Reading the interface between a minibinder and a GreA/GreB domain

The starting design is a helical minibinder of 64 residues that lays its third helix across its target, a transcription elongation factor GreA/GreB C-terminal domain-containing protein from Verrucomicrobiaceae. Every structure and shift in binding described here is a computational prediction, not an observation.

Target sequence: MNLHSISYYDHVTLRPLNVLGALHEPDITIQVVPGHEADAEHGRISAEAPLGRAILRKRSGDTITIQVRDQSISMRILAVERPGETHDEQMIAVAA

Starting design: MSEEEEKKAMEEALKIIDKNAKGKSFKEVLKMIREYRKKNKVPKKGMLDIESVFVAYYHYLRSQ

Along that helix, the binder's V53, V55, Y57, H59 and Y60 cover a nonpolar surface that includes the target's I28, I45, P50, L51, V68 and I73. Salt bridges flank this core: the binder's E11 and D18 in helix 1 pair with target R69, and its R34 in helix 2 pairs with target D39 and E41. Each step changes the binder, starting from the best design so far, and is compared with that design.

Step 1 is D18R, and the predicted hold on the target is far looser. The aspartate pairs with target R69, whereas the arginine variant cannot be placed reliably. Replacing an attraction with a like charge is the likely cause. The change is dropped.

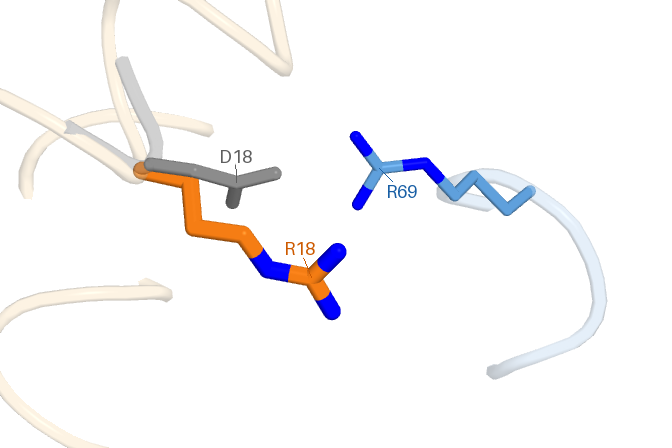
D18R laid onto the earlier design's pose, with the old side chain in gray, the new one in orange and target R69 in blue. These views use one predicted model apiece and draw its polar contacts as dashes; only those that persist from model to model count as bonds in the text.

Step 2 is D49R+E51L, which on this prediction would make binding weaker. Both helix 3 positions keep their partners, target P50 and A40 respectively, so the contacts do not explain the loss. Neither change is kept.

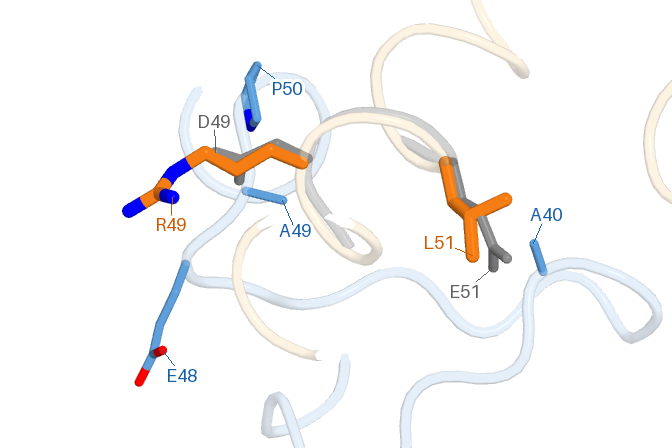
D49R+E51L beside target A40, E48, A49 and P50.

In step 3, carrying V55I, the binder is expected to attach about as firmly as before. The larger side chain stays against target L51 and trades I45 for I30, while the binder's tail picks up contacts with target N18 and L20. Added contacts need not mean a net gain, and valine stays.

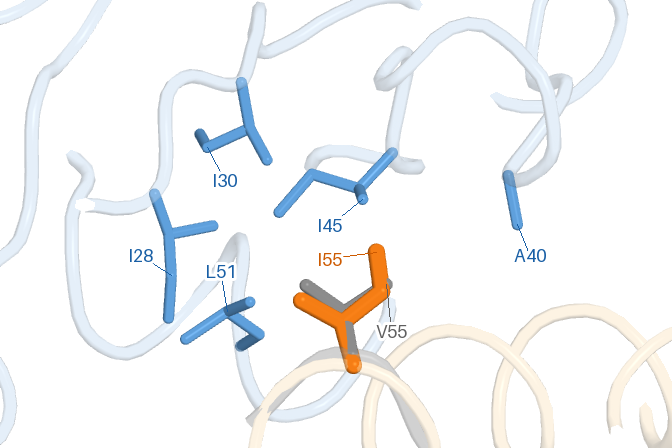
V55I among target I28, I30, I45 and L51.

Step 4 is S2T+P43T+Y60F, and modelled binding improves. The two loop positions have no steady contact with the target before or after. At binder position 60, the ring loses its hydroxyl and rests against target N18 and Q71 as well as I73. That may help, but no single change can take the credit. All three enter the best design so far.

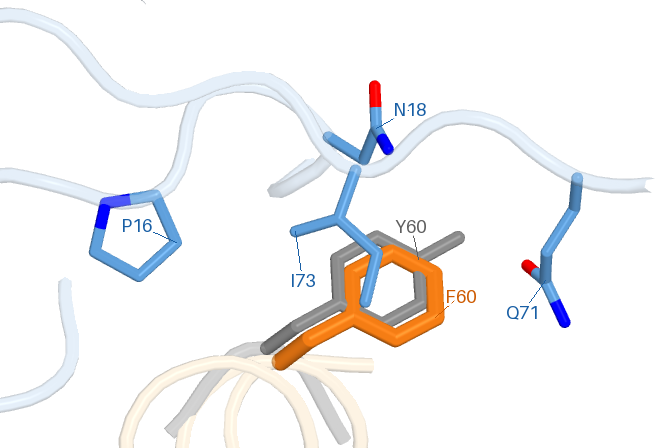
Y60F beside target P16, N18, Q71 and I73.

Should step 5's Y57I+H59N be adopted, the target is predicted to be held far more weakly. The binder's Y57 lies against target V68 and I73, and its H59 against I28; without them, no dependable bound arrangement emerges. The smaller side chains may leave this nonpolar surface poorly covered. Both changes are discarded.

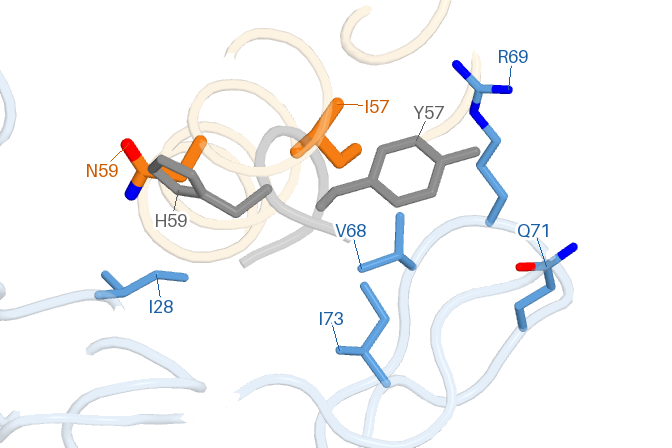
Y57I+H59N with target I28, V68, R69 and I73.

Step 6, L30K+L48S, gives a far looser computed hold. The binder's L30 sits against target A40 and E41, and its L48 against G35 and S46, but their replacements only graze the surface. Neighbouring contacts shift, and binder R34 loses its salt bridge to target D39. Lost packing plausibly outweighs any benefit of a lysine near an acid. Both leucines stay.

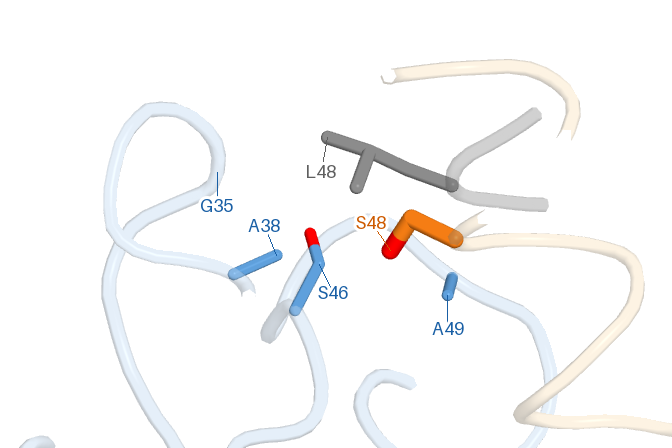
L48S near target G35, A38, S46 and A49.

Step 7, D18N+K44R+D49H, is predicted to make binding much weaker. The new R44 hydrogen-bonds to the backbone of target G35 and H36, and H49 still rests on target P50, but the binder's N18 loses the salt bridge to target R69. Given step 1, that loss is the leading suspect, though it is not isolated here. The set is rejected.

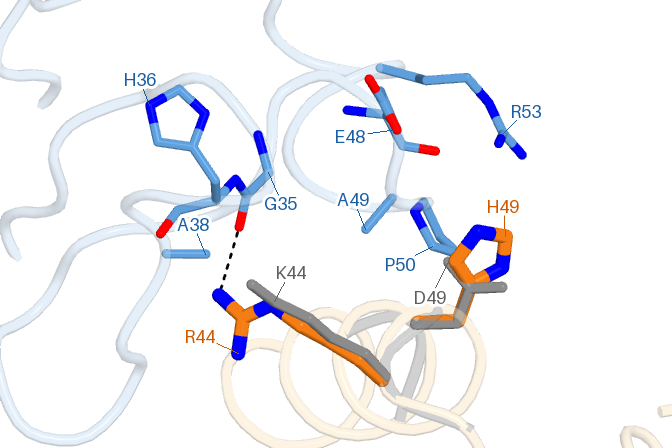
K44R+D49H with target residues including G35, H36 and P50.

In step 8, carrying F26M, the binder is modelled as attaching with roughly equal firmness. This helix 2 position gives up its contact with target A40, while binder H59 gains a hydrogen bond to target E25. Either the ring's contact matters little or the two effects offset each other. Phenylalanine stays.

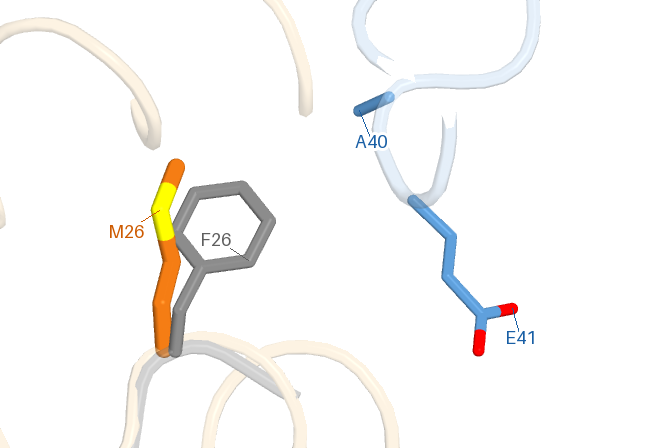
F26M near target A40 and E41.

Step 9 is L48N, and predicted binding improves. Leucine simply leans on target G35 and S46; asparagine keeps the S46 contact and hydrogen-bonds to the G35 backbone. Nearby, binder K44 now meets target H36 and bonds to the A38 backbone. The amide seems to reach a backbone partner that the shorter serine of step 6 does not. L48N is carried forward.

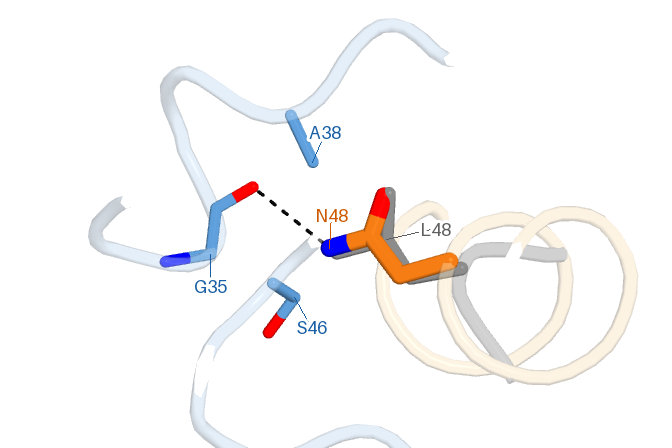
L48N beside target G35, A38 and S46.

With step 10's L14M+F60Y, the target is expected to be held more weakly. Methionine keeps leucine's contacts with target V68 and R69, and tyrosine keeps the ring's contacts while adding a hydrogen bond to target Q71. Nothing in these contacts accounts for the decline. The pair is dropped.

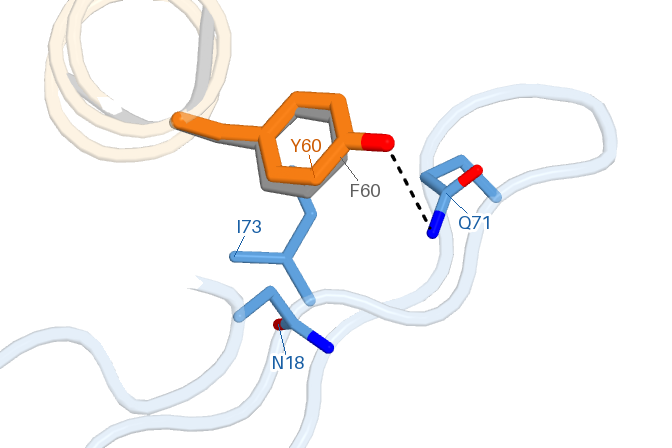
F60Y beside target N18, Q71 and I73.

Step 11 is L14V+F26Y+F60L, and the modelled hold is looser. V14 keeps the same partners and Y26 gains a bond to the backbone of target A40, but L60 retains only target I73, losing N18 and Q71. Among other shifts, binder E11 loses its salt bridge to target R69. These losses may outweigh the gains, and the set is not kept.

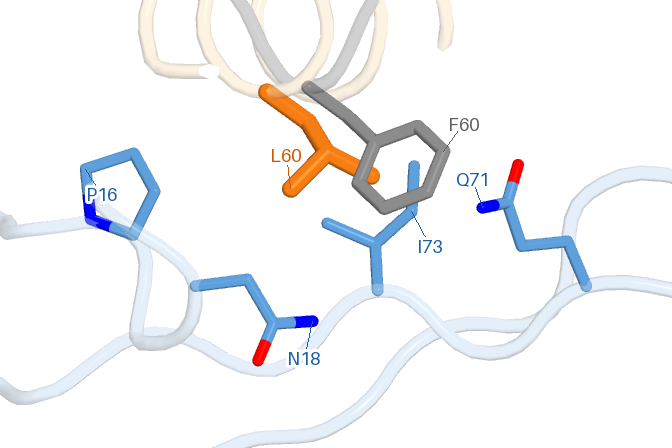
F60L with target P16, N18, Q71 and I73.

Step 12, R37N+G46V, would on this prediction make binding stronger. Neither position, in helices 2 and 3 respectively, steadily touches the target before or after, and binder K44 even loses its contact with target H36. The contacts offer no explanation, although an effect within the binder is possible. Both changes join the best design so far.

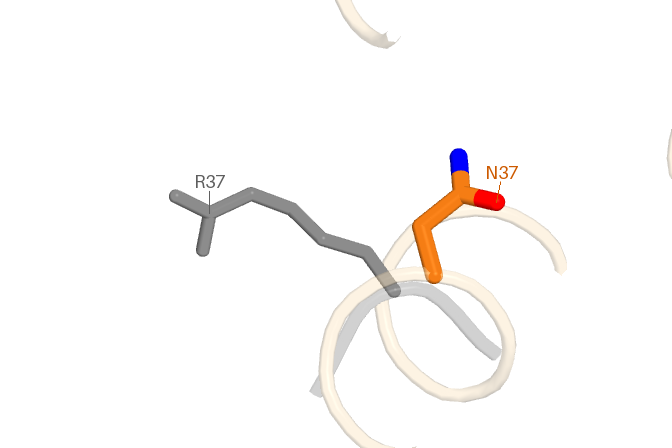
R37N, with no target residue near enough to draw.

In step 13, carrying S63N, the binder is predicted to attach about as firmly. Near the end of helix 3, asparagine preserves the contacts with target V19 and E25 and the main-chain bond to L20. The bond to target N18 goes, as does binder Q64's contact with L20, apparently at little cost. Serine stays.

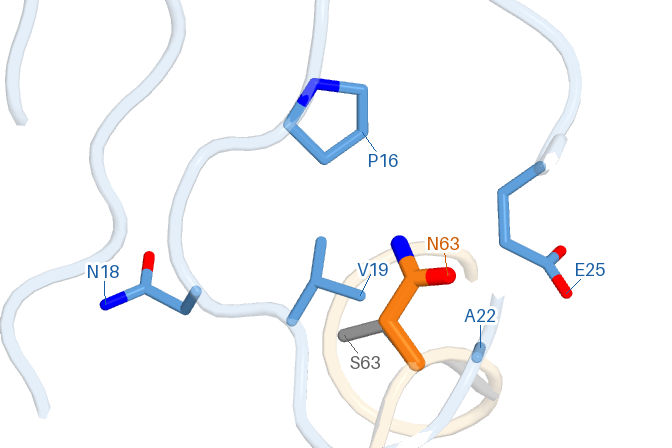
S63N beside target N18, V19 and E25.

Step 14 is V55E+Y57V+S63Y, and computed binding deteriorates sharply. The original residues meet target L51, the V68 and I73 patch, and the N18 loop respectively; the variant has no trustworthy placement. A charge on a nonpolar surface, a lost ring and added bulk could each contribute. All are discarded.

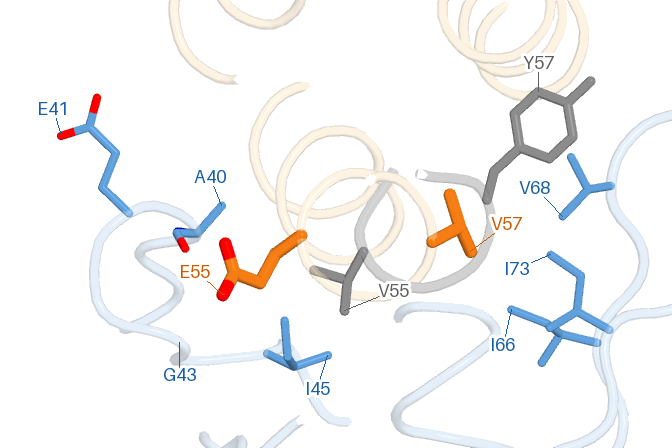
V55E+Y57V with target residues including I45, I66, V68 and I73.

Should step 15's V46A be adopted, the target is expected to be held about equally tightly. Neither side chain makes a lasting contact with the target, so the gain in step 12 does not seem to require valine specifically. V46 remains.

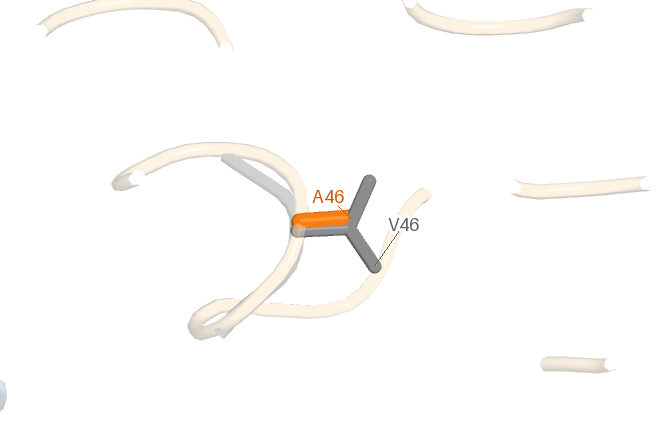
V46A, with no target residue close enough to show.

Step 16, K8Y+N20H+F60Y, leaves the predicted hold about the same. The two helix 1 positions make no steady target contact in either form, while tyrosine again adds a hydrogen bond to target Q71 without evident benefit. This casts some suspicion on L14M in step 10. Nothing is carried forward.

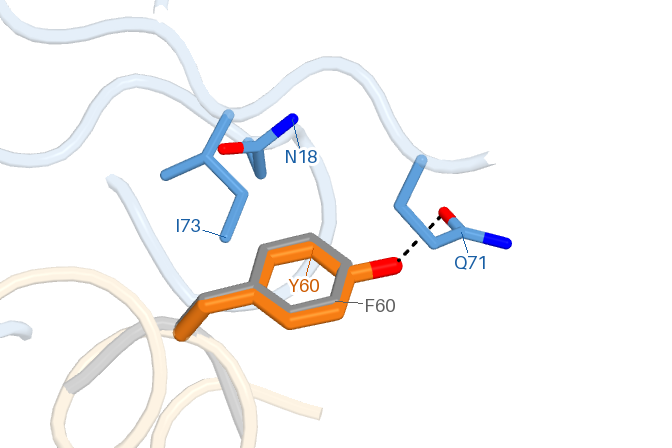
F60Y against target N18, Q71 and I73.

Step 17, T2S+F60Y, makes little difference to modelled binding. Binder position 2 stays out of the interface, the tyrosine bonds to target Q71, and binder E51 no longer sits close to the like-charged target D39. Two changes from step 4 are undone here at no clear cost, which cautions against crediting phenylalanine for that gain. The best design so far stands.

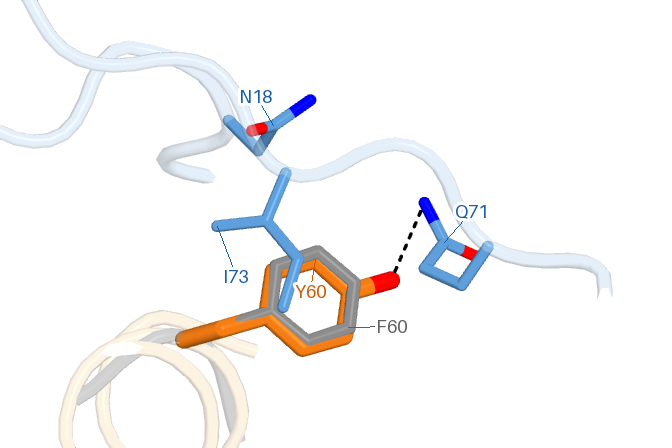
F60Y with target N18, Q71 and I73 around it.

Step 18 is T2S+N37R+N48L, and predicted binding deteriorates. Binder positions 2 and 37 still lack steady target contacts. Leucine touches target G35, A38 and S46 but loses the G35 hydrogen bond, and binder K44 and E51 lose their bonds to the target backbone. This agrees with step 9, although N37R may contribute too. The set is rejected.

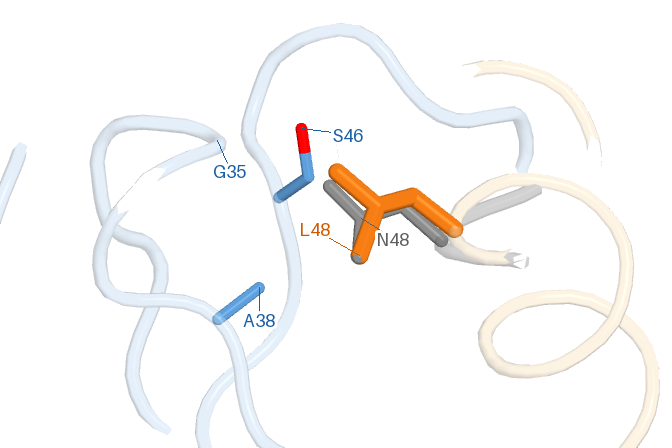
N48L beside target G35, A38 and S46.

The best design overall comes from step 12 and carries S2T+R37N+P43T+G46V+L48N+Y60F. It is predicted to bind far better than the starting design, with a confidently modelled interface.

Final design: MTEEEEKKAMEEALKIIDKNAKGKSFKEVLKMIREYNKKNKVTKKVMNDIESVFVAYYHFLRSQ

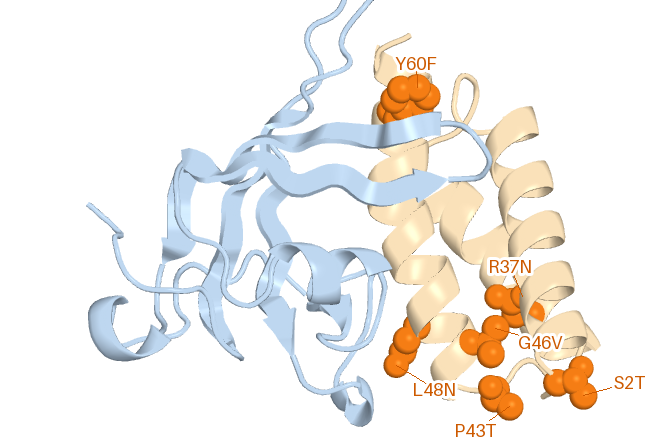
The whole final complex, with the target in pale blue, the binder in pale orange and the side chains that differ from the start as orange spheres.

For this target, the predictions favor a binder helix that covers the nonpolar surface with valine or isoleucine at 55, the rings of Y57 and H59, and phenylalanine or tyrosine at 60. Around that core they favor an acid at binder position 18 facing target R69, and asparagine at 48 bonding to the backbone of target G35, the only gain traced to a single change. They also support keeping the binder's L14, L30 and the salt bridges of E11 and R34, though here, as for the rings, the evidence comes from combined changes. They argue against a positive charge facing target R69 and, less directly, against shrinking the rings or putting charges at binder positions 30 and 55.